# A nanobody against a bacterial HD domain protein

An aspartate with arginines close by on the same helix marks this site on a bacterial HD domain-containing protein, with largely nonpolar loops beside it. The structures and binding effects described here were computed, and experiments would be needed to confirm them.

Target: MWSSLGKMIKNMSNQPLKKLVTDLYRRNKASLMKLPASLNMHYPYRSGYLEHILSMAKTGLRLAPHYNADSDLLLAGILLHGIGKVPELGDELVPDYSDEGHFIGHTVLGRDMVRESAAIIKDFPSDILSELEHMILCHEGAFESRFRSRPRTKEALLLQLLDNFDAKVAMFDRILREDSEEGDWTSRRNYFGTHLRKKPTDDDD

Starting nanobody: DVQLQASGGGSVQAGGSLRLSCVASQNLQQILLVGWYRQVPGSQRERVALIYRDLIDYAGSVEGRFTISRDNAKNSIYLQMNNLKPEDSAVYYCRALYLQIYWGQGTQVTVSS

Predicted structure:
């Protein structure tokens, strides 16, 4: 996973974005390799965060040229949108949900980390920084939300939709893989609240 | 890049006080999020107190008894611990977020009945 992300970063044409992503990923490699993507839903296991990121990046690099979006900006947004999970969840193997009224969320922390890193990169373009910060701040907003989480750029919209898309498909696949019911349908006791169709297969061999 | 040196731990009777200090190797003013965590053997580190910009947050178990502060001129973060209880016994770590997480060396606090 790490080497695949490294190749994608190396192929970026936008040098300020490439430097920003490289610096933050190198500094946070150990933490990033331990993180789940979520505690209970999609990719809830060690290194699940990087697996989610890599899946999004593969799809995003196809989506960007198709929709005439900025591929490097979308890739940077994908790679950095969850960087604030490092300080939010810490270095522990099992994230802790115990603190209601949690003071600072990973979205705000991630924006701060990106802004701090850009500030030490000479002549980092301010318009690129603003677009990237926007992507980070609105990536978890529901698409139908009427407020501050609404995307105002194509890359922010693609990131938000891609994050949800990848998360839902991964959850679906995990439910299918973990189901113990016989027959062509899962138990309805899952995130989707319904019986999911199992893929016909010869796995009985 | 950031080195954090924690000190001020020790042994004290219940109801007593201690003041922890953490010295940062670089300009603390540039660091927006600092705090103190503690760990009991066999458990995960838990948040004790955080400073984010001008905002301060305490774990419920220490609120009203502990006070976090920072002195940017001395590159130092402090934790004043009053009315200590046996359940406050732990290794205390300072933490800073600047581009990545930095941890200080732990300092042992032991509160006896």
């Amino acid at each position: 996973m790490w080497s695949s992300l490294g190749k994608m970063i190396k192929n970026m044409s936008n040098q300020p974005l490439k430097k920003l992503v490289t610096d933050l990923y190198r500094r946070n490699k150990a933490s990033l390799m331990k993180l789940p993507a979520s505690l209970n839903m999609h990719y809830p296991y060690r290194s699940g965060y990087l697996e989610h990121i890599l899946s999004m990046a593969k799809t995003g690099l196809r989506l960007a040229p198709h929709y005439n979006a900025d591929s490097d900006l979308l890739l940077a947004g994908i790679l950095l949108h969850g960087i604030g999970k490092v300080p939010e969840l810490g270095d522990e193997l099992v994230p802790d949900y115990s603190d209601e009224g949690h003071f600072i969320g990973h979205t705000v922390l991630g924006r701060d980390m990106v802004r701090e890193s850009a500030a030490i990169i000479k002549d980092f373009p301010s318009d690129i920084l603003s677009e990237l910060e926007h992507m980070i701040l609105c990536h978890e907003g529901a698409f139908e939300s009427r407020f501050r989480s609404r995307p105002r750029t194509k890359e922010a919209l693609l990131l938000q939709l891609l994050d949800n898309f990848d998360a839902k498909v991964a959850m679906f696949d995990r439910i299918l893989r973990e189901d113990s019911e016989e027959g062509d349908w899962t138990s309805r006791r899952n995130y989707f609240g319904t019986h999911l169709r199992k893929k016909p297969t010869d796995d009985d061999d | 890049d950031v080195q954090l040196q924690a000190s001020g731990g020790g042994s004290v009777q219940a109801g007593g006080s201690l003041r922890l200090s953490c010295v940062a190797s670089q300009n603390l003013q540039q660091i927006l999020l600092v705090g103190w965590y503690r760990q009991v053997p066999g458990s995960q580190r838990e948040r004790v107190a955080l400073i984010y910009r001008d905002l301060i947050d305490y774990a419920g178990s220490v609120e009203g008894r502990f006070t976090i502060s920072r002195d940017n001129a001395k590159n130092s973060i402090y934790l004043q611990m009053n009315n200590l209880k046996p359940e406050d016994s732990a290794v205390y770590y300072c933490r800073a977020l600047y581009l990545q997480i930095y941890w200080g060396q732990g300092t042992q606090v032991t509160v006896s009945s």

Numbering is sequential along each chain, not by an antibody scheme. The aspartate, target Asp112, initially met the nanobody's CDR1 and CDR2, while CDR3 lay against target Arg27, Pro87 and Glu116. Each mutant was made from the best design so far, called the template.

## L99F and Q100F

With L99F and Q100F in CDR3, the mutant was predicted to bind far worse. Binder Leu99 had rested against target Arg27, Glu116 and Ser117, its backbone hydrogen-bonded to Asn28, and binder Gln100 had touched Arg27. The mutant could not be placed reliably, so crowding by the adjacent rings was only a possible explanation.

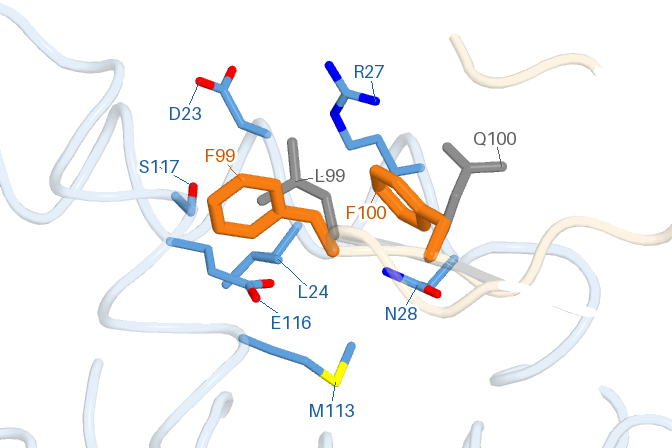
L99F and Q100F overlaid on the starting pose near target Arg27 and Glu116, with old side chains gray, new ones orange and target residues blue. Throughout, dashed lines are the polar contacts of just the one model drawn; the text follows the consensus of the predictions, so the two can differ.

## L32I and L50R

L32I in CDR1 and L50R in CDR2 ranked better and became the template. Binder Leu32 had touched target Asp112, whereas isoleucine also reached Met113 and Glu116, perhaps fitting the helix surface more closely. Neither residue at binder position 50 made a lasting contact, but the credit could not be divided.

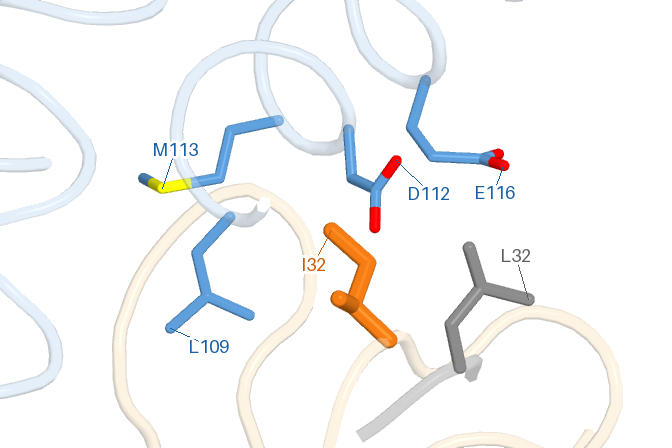
L32I beside target Asp112, Met113 and Glu116.

## R53H and L55W

The CDR2 changes R53H and L55W left predicted binding about the same. Histidine removed a positive charge near target Arg111 but found no partner. Tryptophan lay against target Phe103 and Ile104, where leucine had only grazed Phe103. Both looked helpful chemically, yet the template stayed.

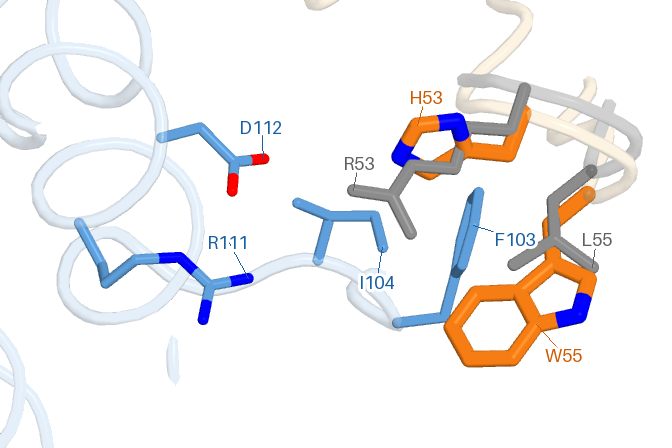
R53H and L55W with target Phe103, Ile104 and Arg111.

## I32L, L33G and L99I

Together, I32L, L33G and L99I were computed to be unfavorable. Binder Leu32 kept isoleucine's contacts, and Ile99 added target Leu24 and Ile120. In CDR1, however, Gly33 lost a light touch on target Leu109, while binder Leu97 left target Met113. Glycine may have loosened the loop, outweighing the added packing.

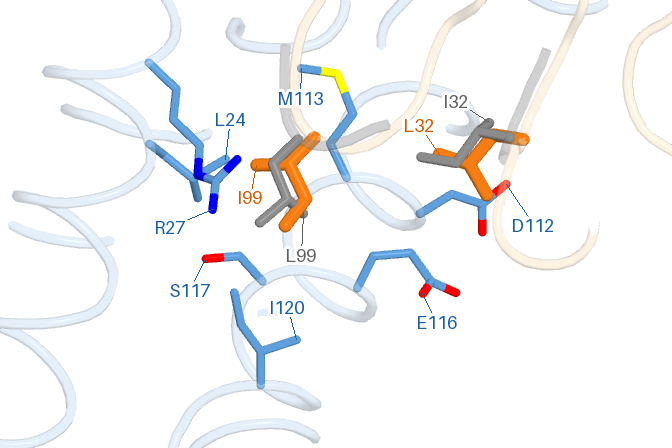
I32L and L99I among target Leu24, Met113, Glu116 and Ile120.

## L55I, Y98L and L99Q

The ranking hardly moved with L55I, Y98L and L99Q, and the template was retained. Binder Ile55 brushed target Ile104 as well as Phe103, and Leu98 took over tyrosine's packing on target Glu116. Gln99 preserved leucine's contacts, suggesting that this partly polar patch could accept an amide of similar size.

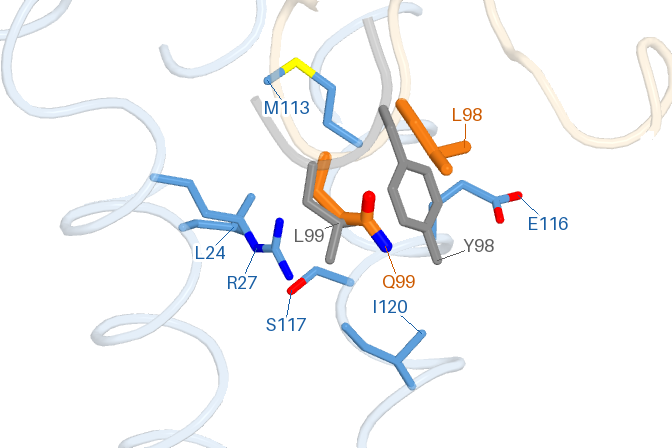
Y98L and L99Q near target Arg27, Glu116 and Ser117.

## Y52V and Q100R

A mutant carrying Y52V and Q100R was less likely to bind, by the model. In CDR2, Tyr52 had covered target Ile104, Leu109 and Asp112 and hydrogen-bonded to the aspartate. Valine, short and nonpolar, kept only Ile104. Binder Arg100 still touched target Arg27, now with a like charge, so either change could have been costly.

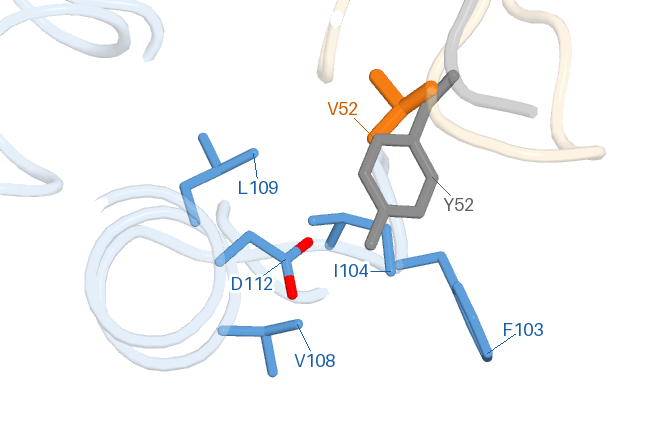
Y52V facing target Ile104, Leu109 and Asp112.

## Y52N and L99F

For Y52N with L99F, the predicted effect was strongly negative. Binder Asn52 kept the hydrogen bond to target Asp112 but no longer packed against it, and Phe99 added target Ile120. Elsewhere, binder Ile101 lost target Pro87, and binder Glu46 approached the like-charged target Glu92. The interface may have shifted to accommodate the ring.

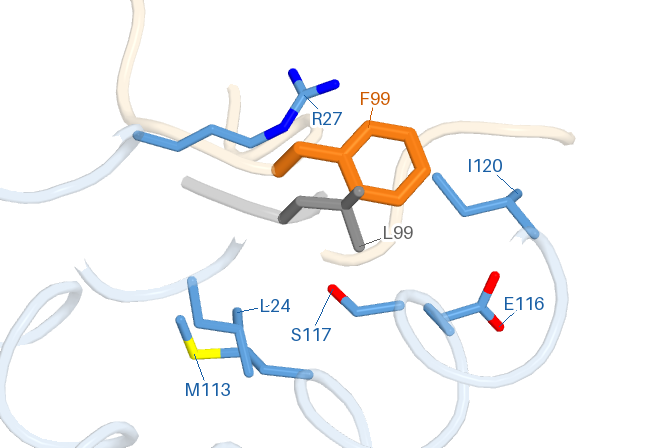
L99F beside target Arg27, Glu116 and Ile120.

## L33F and D57G

L33F and D57G ranked much worse. Binder Phe33 pressed more firmly on target Leu109 than leucine had, but neighboring Ile32 lost target Glu116. In CDR2, Gly57 gave up aspartate's packing on target Phe103. A displaced CDR1 or a more flexible CDR2 might have been responsible.

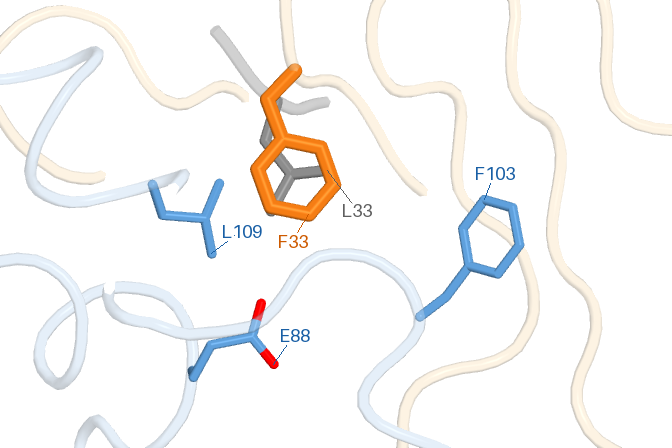
L33F near target Phe103 and Leu109.

## L33T and R53N

Combining L33T with R53N gave a mutant predicted to bind worse. Threonine grazed target Leu109 as leucine had, and asparagine removed the charge near target Arg111. Binder Leu99 gained a backbone hydrogen bond to target Glu116, but binder Ile32 lost both that residue and Asp112, hinting that Leu33 helped position its neighbor.

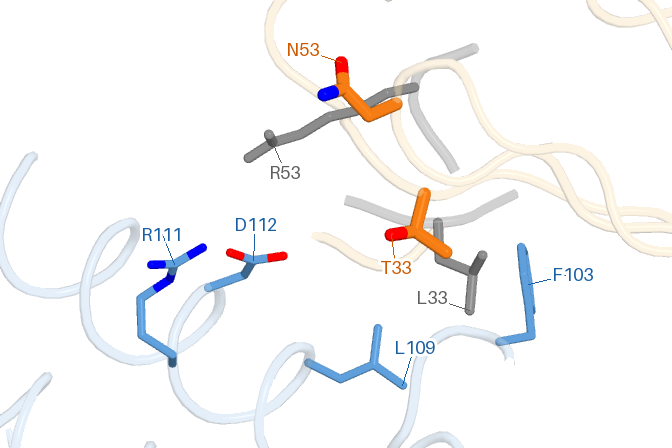
L33T and R53N with target Leu109, Arg111 and Asp112.

## Q29D and R95M

Q29D in CDR1 and R95M in CDR3 were computed to be favorable and were carried forward. Neither new residue held a target contact, although binder Arg95 had packed on target Pro87 and hydrogen-bonded to its backbone. The nanobody shifted, bringing its framework Tyr37 onto target Leu89 and its Arg47 into a salt bridge with target Asp91. The benefit may therefore have been indirect.

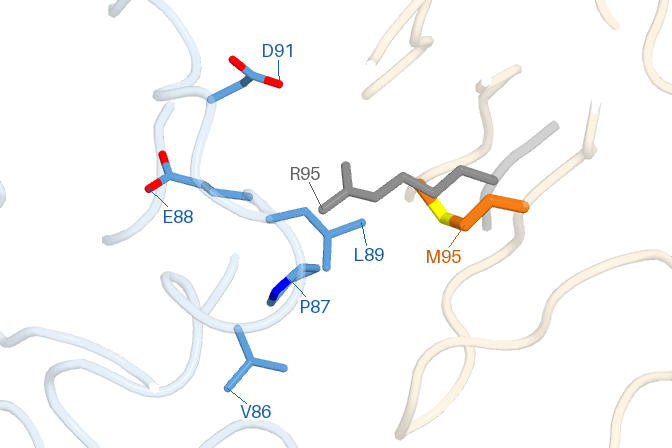
R95M near target Pro87, Leu89 and Asp91.

## L55F and L99M

The predicted effect of L55F and L99M was negative. Binder Phe55 lost leucine's contact with target Ile104, while Met99 added target Ile120 and a backbone hydrogen bond to Glu116. The pose moved, separating binder Ile32 from target Asp112 and breaking binder Arg50's hydrogen bonds to the backbone of target Glu88 and Asp91. These losses may have outweighed the gains.

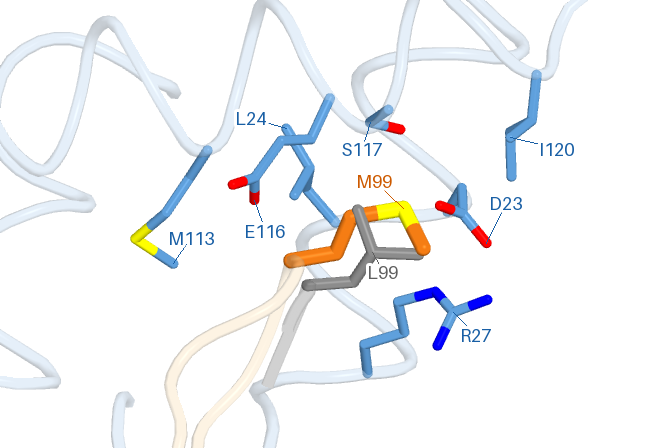
L99M among target Arg27, Glu116 and Ile120.

## Q30H, Y52N and L99Y

With Q30H, Y52N and L99Y, binding was far less likely by the model, and no dependable pose emerged. Binder Gln30 had only skimmed target Glu116, but Tyr52 had covered target Leu93, Ile104 and Leu109 and bonded to Asp112. Asparagine at 52 and a ring at 99 had again fared poorly together, with their separate effects unresolved.

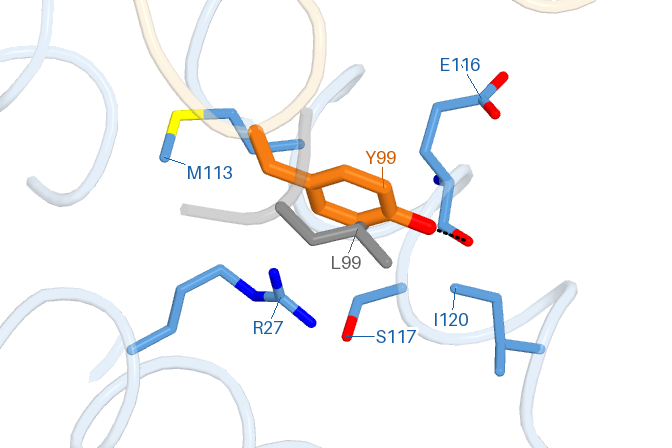
L99Y near target Arg27, Glu116 and Ser117.

## Q30R, Y52R and I56T

Q30R, Y52R and I56T were predicted to bind better, giving a new template. Binder Arg30 formed a salt bridge with target Glu116. Arg52 formed another with target Asp112 and packed on Ile104 and Val108, despite the nearby positive charge of target Arg111. Binder Thr56 brushed target Ile104, where isoleucine had made no lasting contact. Pairing with the helix's acids plausibly offset the loss of binder Arg47's bridge to target Asp91.

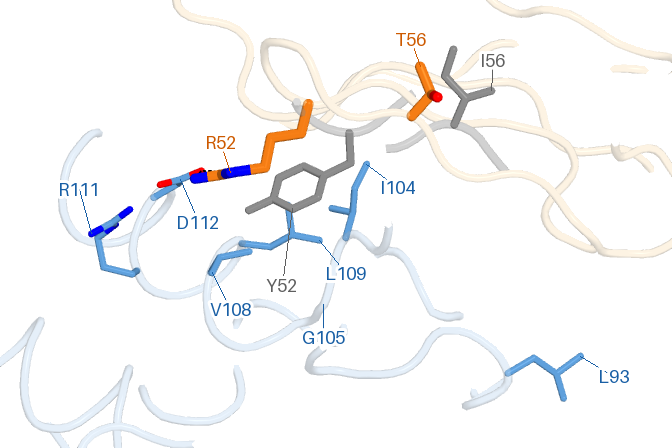
Y52R and I56T around target Ile104, Arg111 and Asp112.

## R50L and R52Y

Restoring the original CDR2 residues through R50L and R52Y ranked worse. Binder Leu50 touched target Phe103 but could not replace arginine's hydrogen bond to the backbone of target Ile104. Tyr52 traded the salt bridge with target Asp112 for a neutral hydrogen bond. The pose shifted, and binder Leu33 lost target Pro87 and Ile104. This supported the arginines as a pair without isolating either.

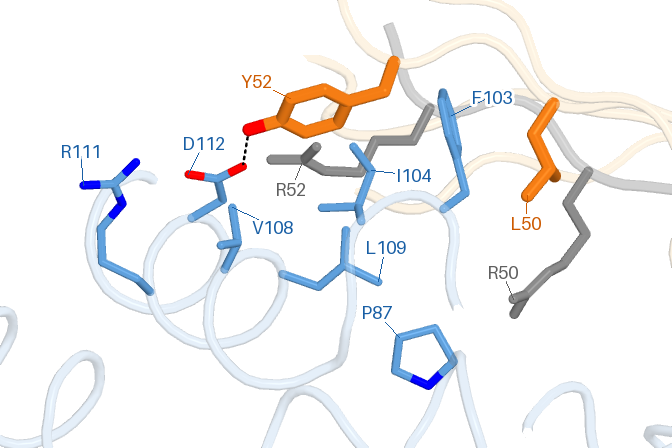
R50L and R52Y with target Phe103, Ile104 and Asp112.

## T56W and L99S

T56W with L99S was computed to be highly unfavorable, and the mutant had no trustworthy placement. Binder Thr56 had lain lightly on target Ile104, and Leu99 had spanned target Arg27, Glu116, Ser117 and Ile120. Tryptophan may have been too large, or serine too small.

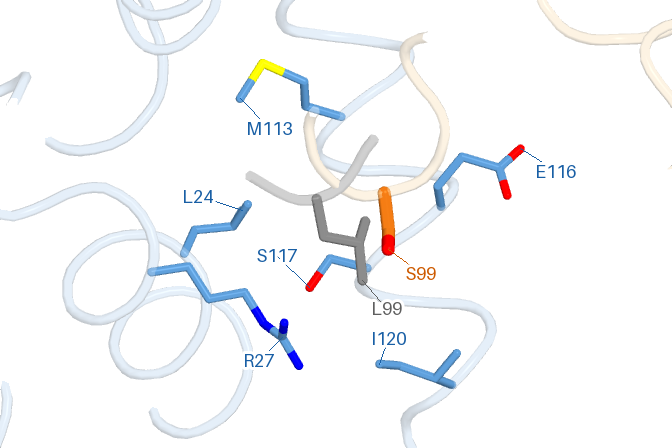
L99S facing target Arg27, Glu116 and Ile120.

## What the predictions favored

The best design carried Q29D, Q30R, L32I, L50R, Y52R, I56T and R95M. It ranked far better than the start, with a confidently modelled interface.

Final nanobody: DVQLQASGGGSVQAGGSLRLSCVASQNLDRIILVGWYRQVPGSQRERVARIRRDLTDYAGSVEGRFTISRDNAKNSIYLQMNNLKPEDSAVYYCMALYLQIYWGQGTQVTVSS

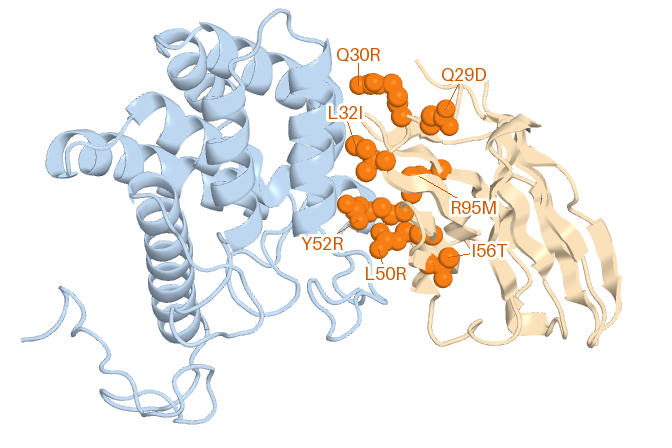
The final complex, with the target pale blue, the binder pale orange and side chains differing from the start as orange spheres.

The predictions favored long, positive side chains facing the target's acidic helix residues: binder Arg30 for Glu116 and Arg52 for Asp112. Binder Arg50 supplied a hydrogen-bond donor to the backbone of target Ile104.

Around these, the model preferred medium-sized aliphatic residues. Binder Ile32 lay along target Asp112, Met113 and Glu116, while binder Leu33, Leu97 and Ile101 shared target Pro87. Binder Leu99 sat between target Arg27 and Ile120, with glutamine apparently tolerated there. Framework Tyr37 and Trp103 offered aromatic surfaces to target Leu89.

Because changes always came in groups, the cautions were inferences. The predictions argued against rings or serine at binder position 99, short side chains at 52, and glycine, threonine or phenylalanine in place of Leu33. Removing binder Arg53's charge brought no gain in the combinations tried, and added packing did not help when contacts elsewhere were lost.